User: An arginine on one of the target's strands meets two acidic side chains of a minibinder. The target is an NTPase from Bacillota.

Target sequence: MKRRLLLTGPIGCGKSTLIVNALGGAVRDAGGFLTLRVIEDGRLAGFDLCSLDGKTRERFLSFGGAGTVRSERPFTETAPALLRQAQEKKFALMDEIGGFELLYPDFYEALTAFLFSGKPCVGVLKALPGAEELTRRVKLPPEYMDAARELRELLEDDPDTLLLETTGRYDANAEGALRHWVEEYAL

Starting binder: MEEYERYFDERLGDDPELRELFEQNAASLKRELEEGASPRAVGIARRVFFFLANDVKAEKEAAAA

In silico complex, binder last:
């Protein structure tokens, strides 16, 4: 089984829950991070970077009446530190990578160094249609889509990465790949 | 596990997809406990599942708005 297993596909198809159900209790041995939506009063208020143990949680994107606010420190300092700490773990879980954080050179360098370090990882790569929607919503510069395509190409071309397009939680191919990956790298 | 199920019902319970995924997760974690897994490891796995399940629900609510 390849060391890096990344799921990609449409928003809301259950990729993250497939991963966690396959990991079960083994997730206790994971490093890495989550990017989580924050809902306030029934509306999307923003996104937080969260460590797997829940002890670190930092807002990196906020939506409000005055517009969209981005905070860079979660991805220029916190996430690179979480990736360095993941080197001391059995494997990493990263859900989701491929958002506007790719525009920060410190993060992009930390992510690529981690991905190609040999440490096993499992996670979710933002699909390119989702990157296009993010670009429109946050008014990102063209450099973002260039970086998103570049990251996807790096992963598609890497012989030790399995990038799977999934369409939902009933994807038997994704479930089978996750089971094999967990048996080899997480147990 | 009863406490875990009640908490899910209160927060996430109206979505049939999330309910099914929760039931699969709960059954898997219950089996791990019966086979000797530590309660701490199971607790961590539950927390990560809730983070992600809440995020899926938030995504669906935002798309519907």
């Amino acid at each position: 089984m390849k060391r890096r297993l990344l799921l990609t596909g449409p928003i809301g198809c259950g990729k993250s829950t497939l991963i966690v159900n396959a990991l079960g209790g083994a997730v206790r041995d994971a490093g890495g991070f989550l990017t989580l939506r924050v809902i306030e009063d029934g509306r999307l208020a923003g996104f937080d970077l969260c460590s797997l143990d829940g002890k670190t949680r930092e807002r990196f994107l906020s939506f409000g009446g005055a517009g969209t606010v981005r905070s860079e420190r979660p991805f220029t300092e916190t996430a690179p530190a979480l990736l360095r700490q993941a080197q001391e773990k059995k494997f990493a879980l990263m859900d989701e990578i491929g958002g506007f954080e790719l525009l920060y050179p410190d993060f992009y360098e930390a992510l690529t160094a981690f991905l190609f370090s040999g440490k096993p990882c499992v996670g979710v790569l933002k699909a390119l249609p989702g990157a296009e929607e993010l670009t429109r919503r946050v008014k990102l510069p063209p450099e973002y889509m260039d970086a998103a395509r570049e990251l996807r190409e790096l992963l598609e071309d890497d012989p030790d990465t399995l990038l799977l397009e999934t369409t939902g939680r009933y994807d038997a191919n994704a479930e089978g790949a996750l089971r094999h990956w967990v048996e080899e790298y997480a147990l | 596990m009863e406490e875990y199920e009640r908490y899910f019902d209160e927060r996430l319970g109206d979505d049939p997809e999330l309910r099914e995924l929760f039931e699969q997760n709960a059954a898997s974690l219950k089996r791990e406990l019966e086979e000797g897994a530590s309660p701490r490891a199971v607790g961590i796995a539950r927390r990560v599942f809730f983070f992600l399940a809440n995020d899926v629900k938030a995504e669906k609510e935002a798309a519907a708005a």

How do the two fit together?

Model: The structures and outcomes here come from a structural model, so they are plausible but untested. That arginine, Arg37, forms salt bridges with Asp55 and Glu59 on the binder's third helix. The same helix lays hydrophobic side chains against the target's Val20, Val27, Leu34 and Leu36, while the second helix runs past the target's Asn21 and Arg169.

User: Each design makes substitutions in the incumbent, the best binder so far. What comes of Tyr7 to Arg with Ile44 to Ala?

Model: The pair is predicted to stabilize the complex greatly, and this design becomes the incumbent. Position 7, in the first helix, makes no lasting target contact either way. Ala44 rests against the target's Arg28 as isoleucine did, while the binder's Arg40 now reaches Arg28 and its Ala41 meets Gly25. A smaller side chain may let the third helix settle closer, though either substitution could be responsible.

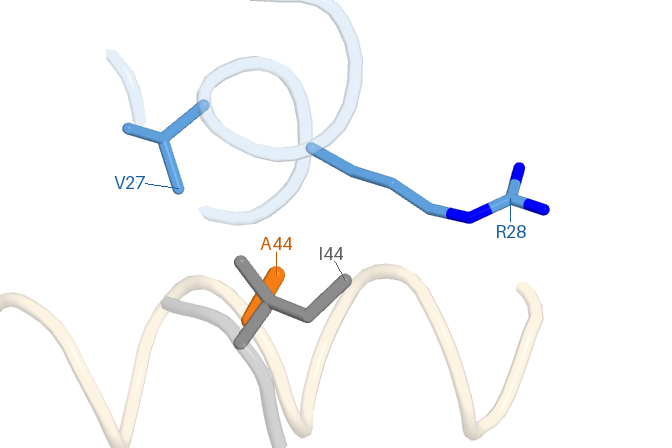
Ile44 to Ala beside the target's Val27 and Arg28, with the old side chain gray, the new one orange and target residues blue. The close-ups each come from a single predicted structure, whose polar contacts are dashed; some don't hold up in repeat predictions, and the text doesn't count them.

User: And Asp55 to Tyr, Glu59 to Asp and Glu61 to Gln?

Model: They are predicted to impair binding severely, leaving no reliable bound arrangement. In the incumbent, Asp55 touches the target's Leu36 and holds Arg37 by both a salt bridge and a backbone hydrogen bond. Glu59 also pairs with Arg37, whereas Glu61 only grazes Ile39. Replacing one acid with a bulky ring and shortening the other probably undoes that pairing.

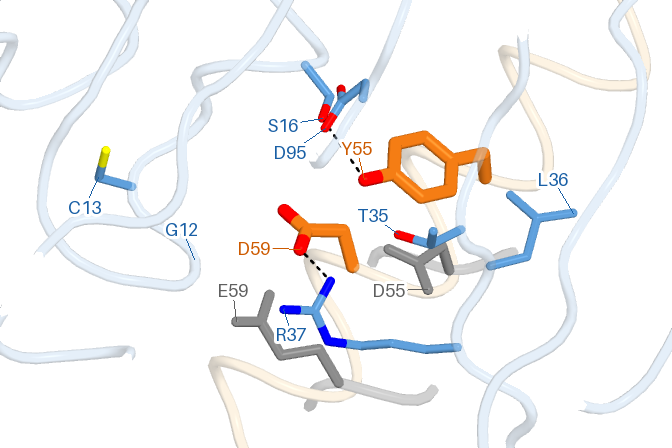
Asp55 to Tyr and Glu59 to Asp near the target's Leu36 and Arg37.

User: What about Glu17 to Ala and Leu29 to Met, in the second helix?

Model: This design is predicted to destabilize the complex. Glu17 only brushes the target's Cys13, and alanine makes a backbone hydrogen bond with Arg169. Methionine lies against the target's Gly24 just as leucine does. These contacts offer no clear reason for the decline.

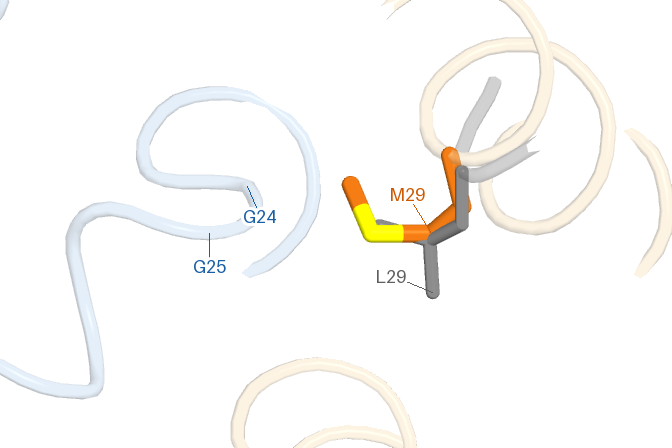
Leu29 to Met beside the target's Gly24 and Gly25.

User: How do Arg40 to Glu, Arg47 to Asp and Phe51 to Leu fare?

Model: Predicted binding is essentially unchanged, so the incumbent stays. Glu40 removes a positive charge from beside the target's Arg28. However, Asp47 loses the arginine's contact with the target's Asp53 and its hydrogen bond to the backbone of the target's Leu52. Leu51 keeps the target's Leu34 and Leu36 but no longer reaches Cys50 or Gly54. Gains and losses may cancel.

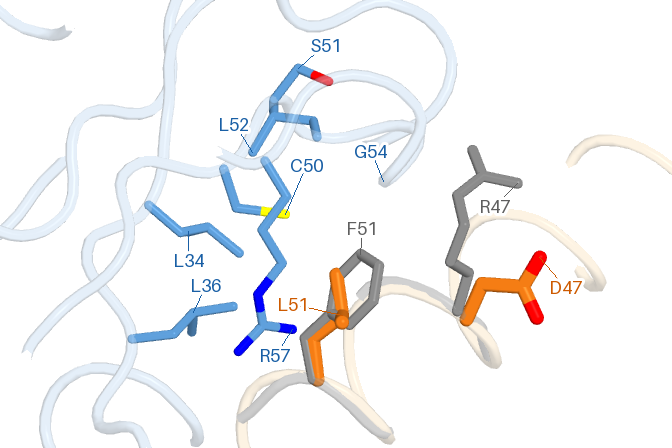
Phe51 to Leu and Arg47 to Asp near the target's Leu34, Leu36, Cys50 and Leu52.

User: What does Glu17 to Val do alone?

Model: It makes no appreciable difference to predicted binding and is not kept. Valine trades the faint touch on the target's Cys13 for packing against Arg169, which suggests that the binder depends little on this glutamate.

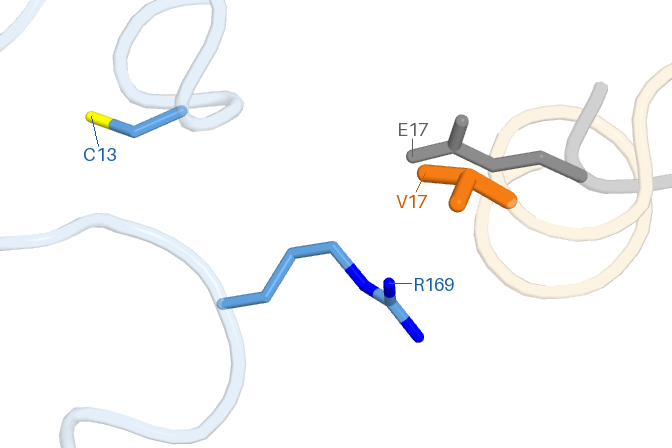
Glu17 to Val near the target's Cys13 and Arg169.

User: Suppose Leu29 to Met comes with Glu32 to Asn and Phe49 to Tyr?

Model: A large destabilization is predicted, with no dependable placement of the binder. In the incumbent, Leu29 and Glu32 cover the target's Gly24, Glu32 hydrogen bonds to the Gly25 backbone, and Phe49 lightly touches Val20. Asparagine may be too short for that bond, or tyrosine's hydroxyl may sit poorly near a nonpolar surface, but the effects cannot be separated.

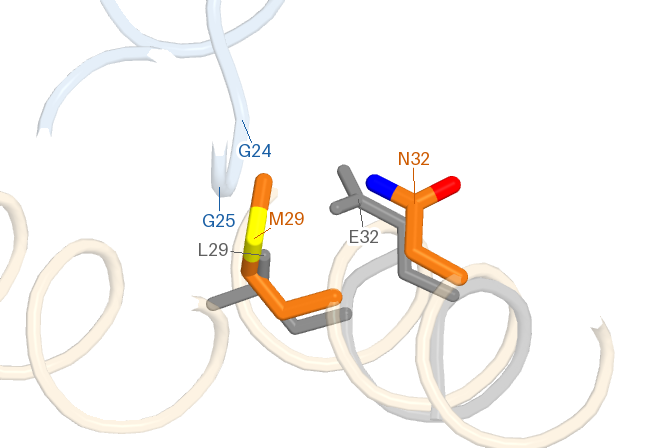
Glu32 to Asn and Leu29 to Met, overlaid on the incumbent's pose near the target's Gly24 and Gly25.

User: And Arg40 to Glu by itself?

Model: This substitution is predicted to improve binding, giving a new incumbent. Arg40, in the third helix, presses against the target's like-charged Arg28. Glutamate hardly touches it, so relief of repulsion is a likelier explanation than new attraction. The binder's Ser38 also gains a hydrogen bond to Arg28, though that appears in the neutral designs too. In hindsight, Asp47 and Leu51 together probably offset this benefit earlier.

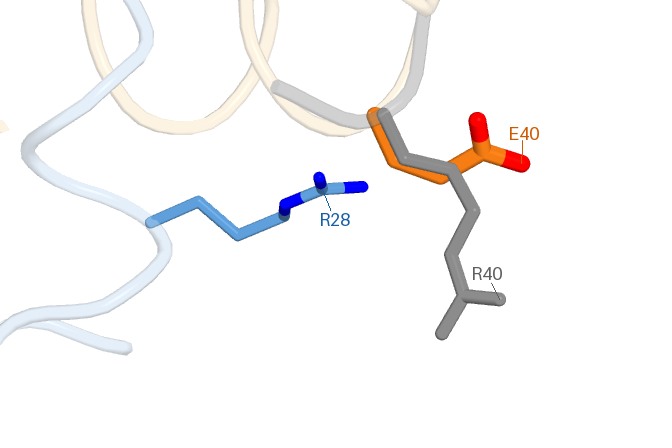
Arg40 to Glu beside the target's Arg28.

User: What follows from Glu17 to Ile with Val48 to Pro?

Model: The complex is predicted to be strongly destabilized, and no convincing pose emerges. In this incumbent, Glu17 touches the target's Cys13 and pairs with Arg169, while Val48 packs against Val27. Since valine is tolerated at 17, suspicion falls on proline, which lacks a backbone amide hydrogen and could kink the third helix.

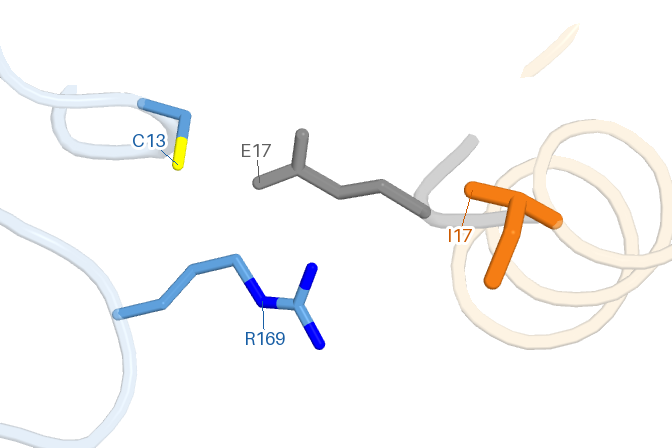
Glu17 to Ile, overlaid on the incumbent's pose near the target's Cys13 and Arg169.

User: What about Glu32 to Ser, Glu59 to Lys and Ala62 to Gln?

Model: Together they are predicted to impair binding. Ser32 keeps the hydrogen bond to the target's Gly25 but loses Gly24, and Gln62 touches the target's Leu44 as alanine does. Lys59 reaches the target's Ile11 and Gly12, yet replaces the salt bridge to Arg37 with a like charge, a plausible source of the loss.

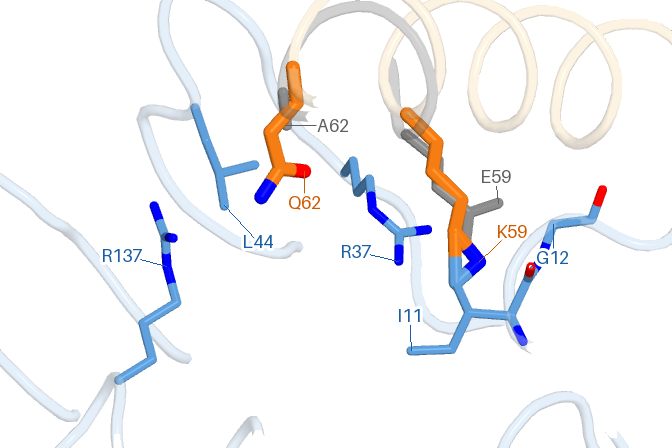
Glu59 to Lys and Ala62 to Gln near the target's Ile11, Gly12, Arg37 and Leu44.

User: How about Gln24 to Tyr, Ser28 to Thr and Ala45 to Leu?

Model: The three are predicted to stabilize the complex, and they carry forward. On the second helix, Tyr24 lies against the target's Thr17 and Asn21, where glutamine only skims Asn21. Thr28 packs against Asn21 and hydrogen bonds to it, where serine has no steady contact. On the third helix, Leu45 extends alanine's contact with Gly24 to Val27. Fuller coverage of this target helix seems to outweigh a few contacts lost elsewhere, though no single substitution can take the credit.

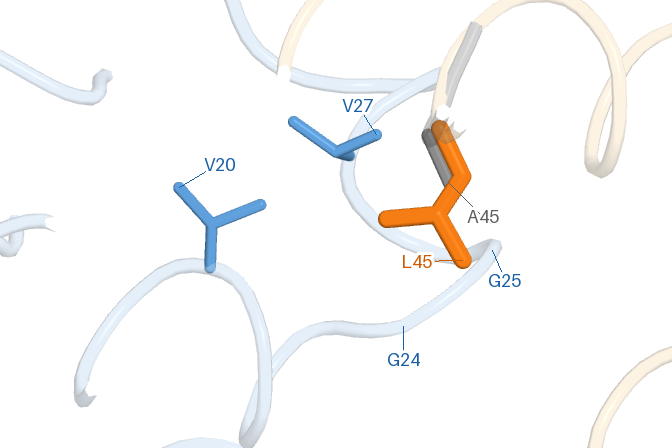
Ala45 to Leu among the target's Val20, Gly24, Gly25 and Val27.

User: And Glu17 to Trp, Val48 to Trp and Leu52 to Ser?

Model: Binding is predicted to be badly impaired, with no credible docked structure. Glu17 is peripheral in the incumbent, but Val48 and Leu52 both sit against the target's Val20, and Leu52 also meets Ser16. Tryptophan may crowd that patch while serine strips away nonpolar contact.

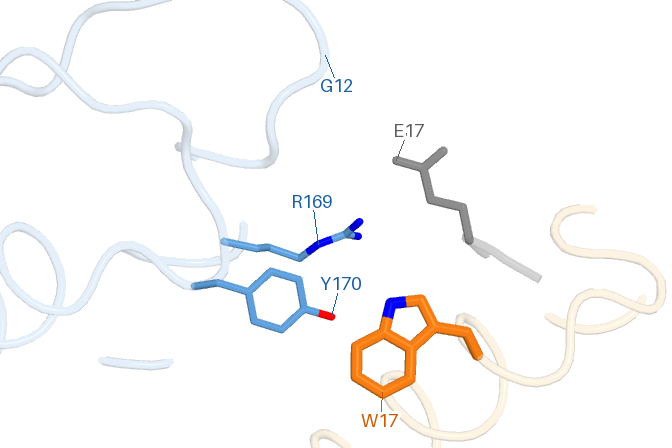
Glu17 to Trp, overlaid on the incumbent's pose near the target's Gly12, Arg169 and Tyr170.

User: What does Ala58 to Val do?

Model: It is predicted to destabilize the complex. Valine retains alanine's contacts with the target's Arg37 and Ile39 and adds Val38, so extra contact is no guarantee of gain. Its branched side chain may fit poorly against the strand, and it is generally less suited to a helix.

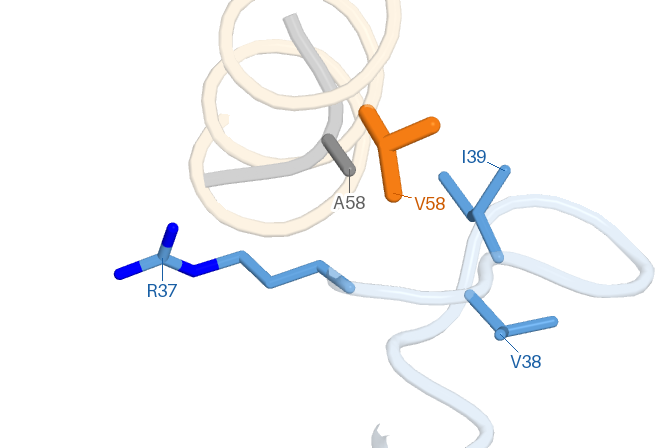
Ala58 to Val against the target's Arg37, Val38 and Ile39.

User: And Phe49 to Leu?

Model: Predicted stability stays about level, and phenylalanine remains. Leucine keeps the target's Val20 but loses Asn21, while the binder's Val48 regains Val27. An aromatic ring appears dispensable here.

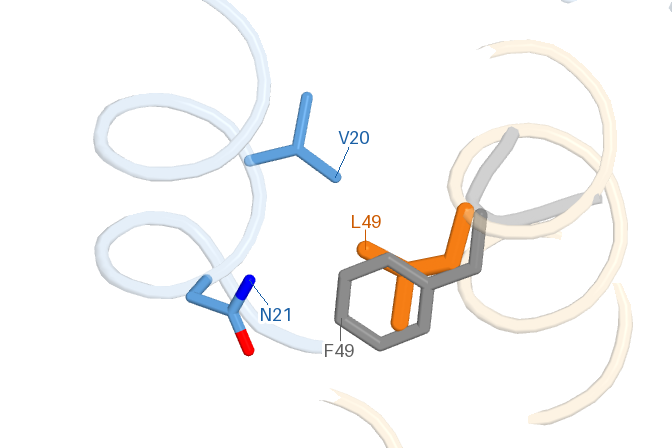
Phe49 to Leu beside the target's Val20 and Asn21.

User: What happens with Glu20 to Asn, Leu52 to Phe and Glu59 to Asn?

Model: The prediction is a sharp impairment of binding. Asn20 gives up a salt bridge with the target's Arg169 and a hydrogen bond to Tyr170. Asn59 holds Arg37 by a hydrogen bond in place of a salt bridge. Phe52 reaches beyond Ser16 and Val20 to the target's Leu34, Leu36 and Asp95. Losing two charge pairs may outweigh that packing, or the ring may itself crowd the site.

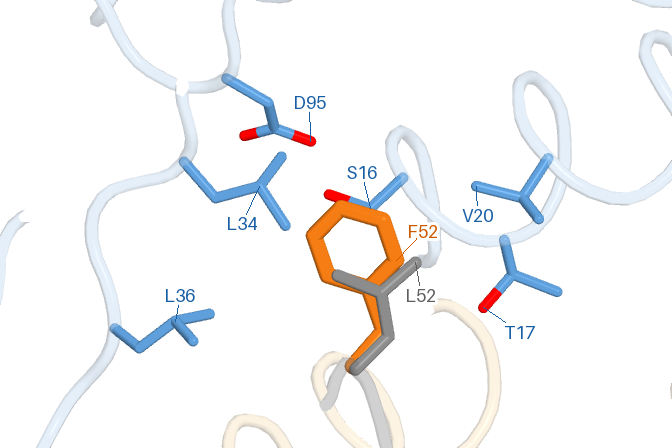
Leu52 to Phe among the target's Ser16, Val20, Leu34, Leu36 and Asp95.

User: And Thr28 to Arg, Glu59 to Gln and Ala62 to Leu?

Model: These are predicted to destabilize the complex. The binder's new Arg28 hydrogen bonds to the backbone of the target's Asn21, but the binder's Asn25 loses its bond to that residue. Leu62 adds the target's Ile39 and Arg43 to its contact with Leu44. Gln59 touches Arg37 without a salt bridge, again suggesting that this charge matters.

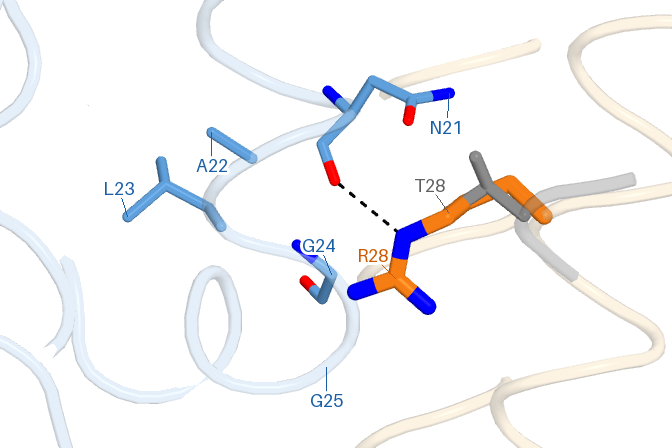
Thr28 to Arg near the target's Asn21 and Gly24.

User: Which design comes out best overall?

Model: The one combining Tyr7 to Arg, Gln24 to Tyr, Ser28 to Thr, Arg40 to Glu, Ile44 to Ala and Ala45 to Leu. It is predicted to bind far better than the start, with a confidently modelled interface.

Final binder: MEEYERRFDERLGDDPELRELFEYNAATLKRELEEGASPEAVGALRRVFFFLANDVKAEKEAAAA

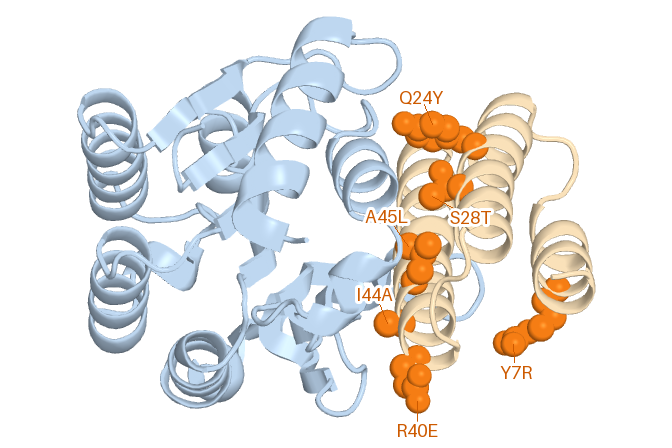
The whole final complex, with the target pale blue, the binder pale orange and side chains that differ from the start as orange spheres.

User: So what does this target want from a binder?

Model: The predictions favor acids facing its arginines: binder Asp55 and Glu59 at Arg37, and Glu20 at Arg169. Every design that changes one fares worse, though always with other substitutions present. Near the target's Arg28, they favor glutamate over arginine at binder position 40, and probably a small residue at 44.

Between these charges, the favored binder keeps a nonpolar face, with Leu45 on the target's Val27, Phe51 on Leu34 and Leu36, and Val48, Leu52 and phenylalanine or leucine at 49 around Val20. Its Tyr24, Asn25 and Thr28 surround the target's Asn21, while Glu32 and Arg47 hydrogen bond to target backbone.

The predictions argue against positive charge beside the target's arginines and against valine in place of Ala58. Less certainly, they disfavor proline or tryptophan at 48, serine or phenylalanine at 52, and methionine at 29.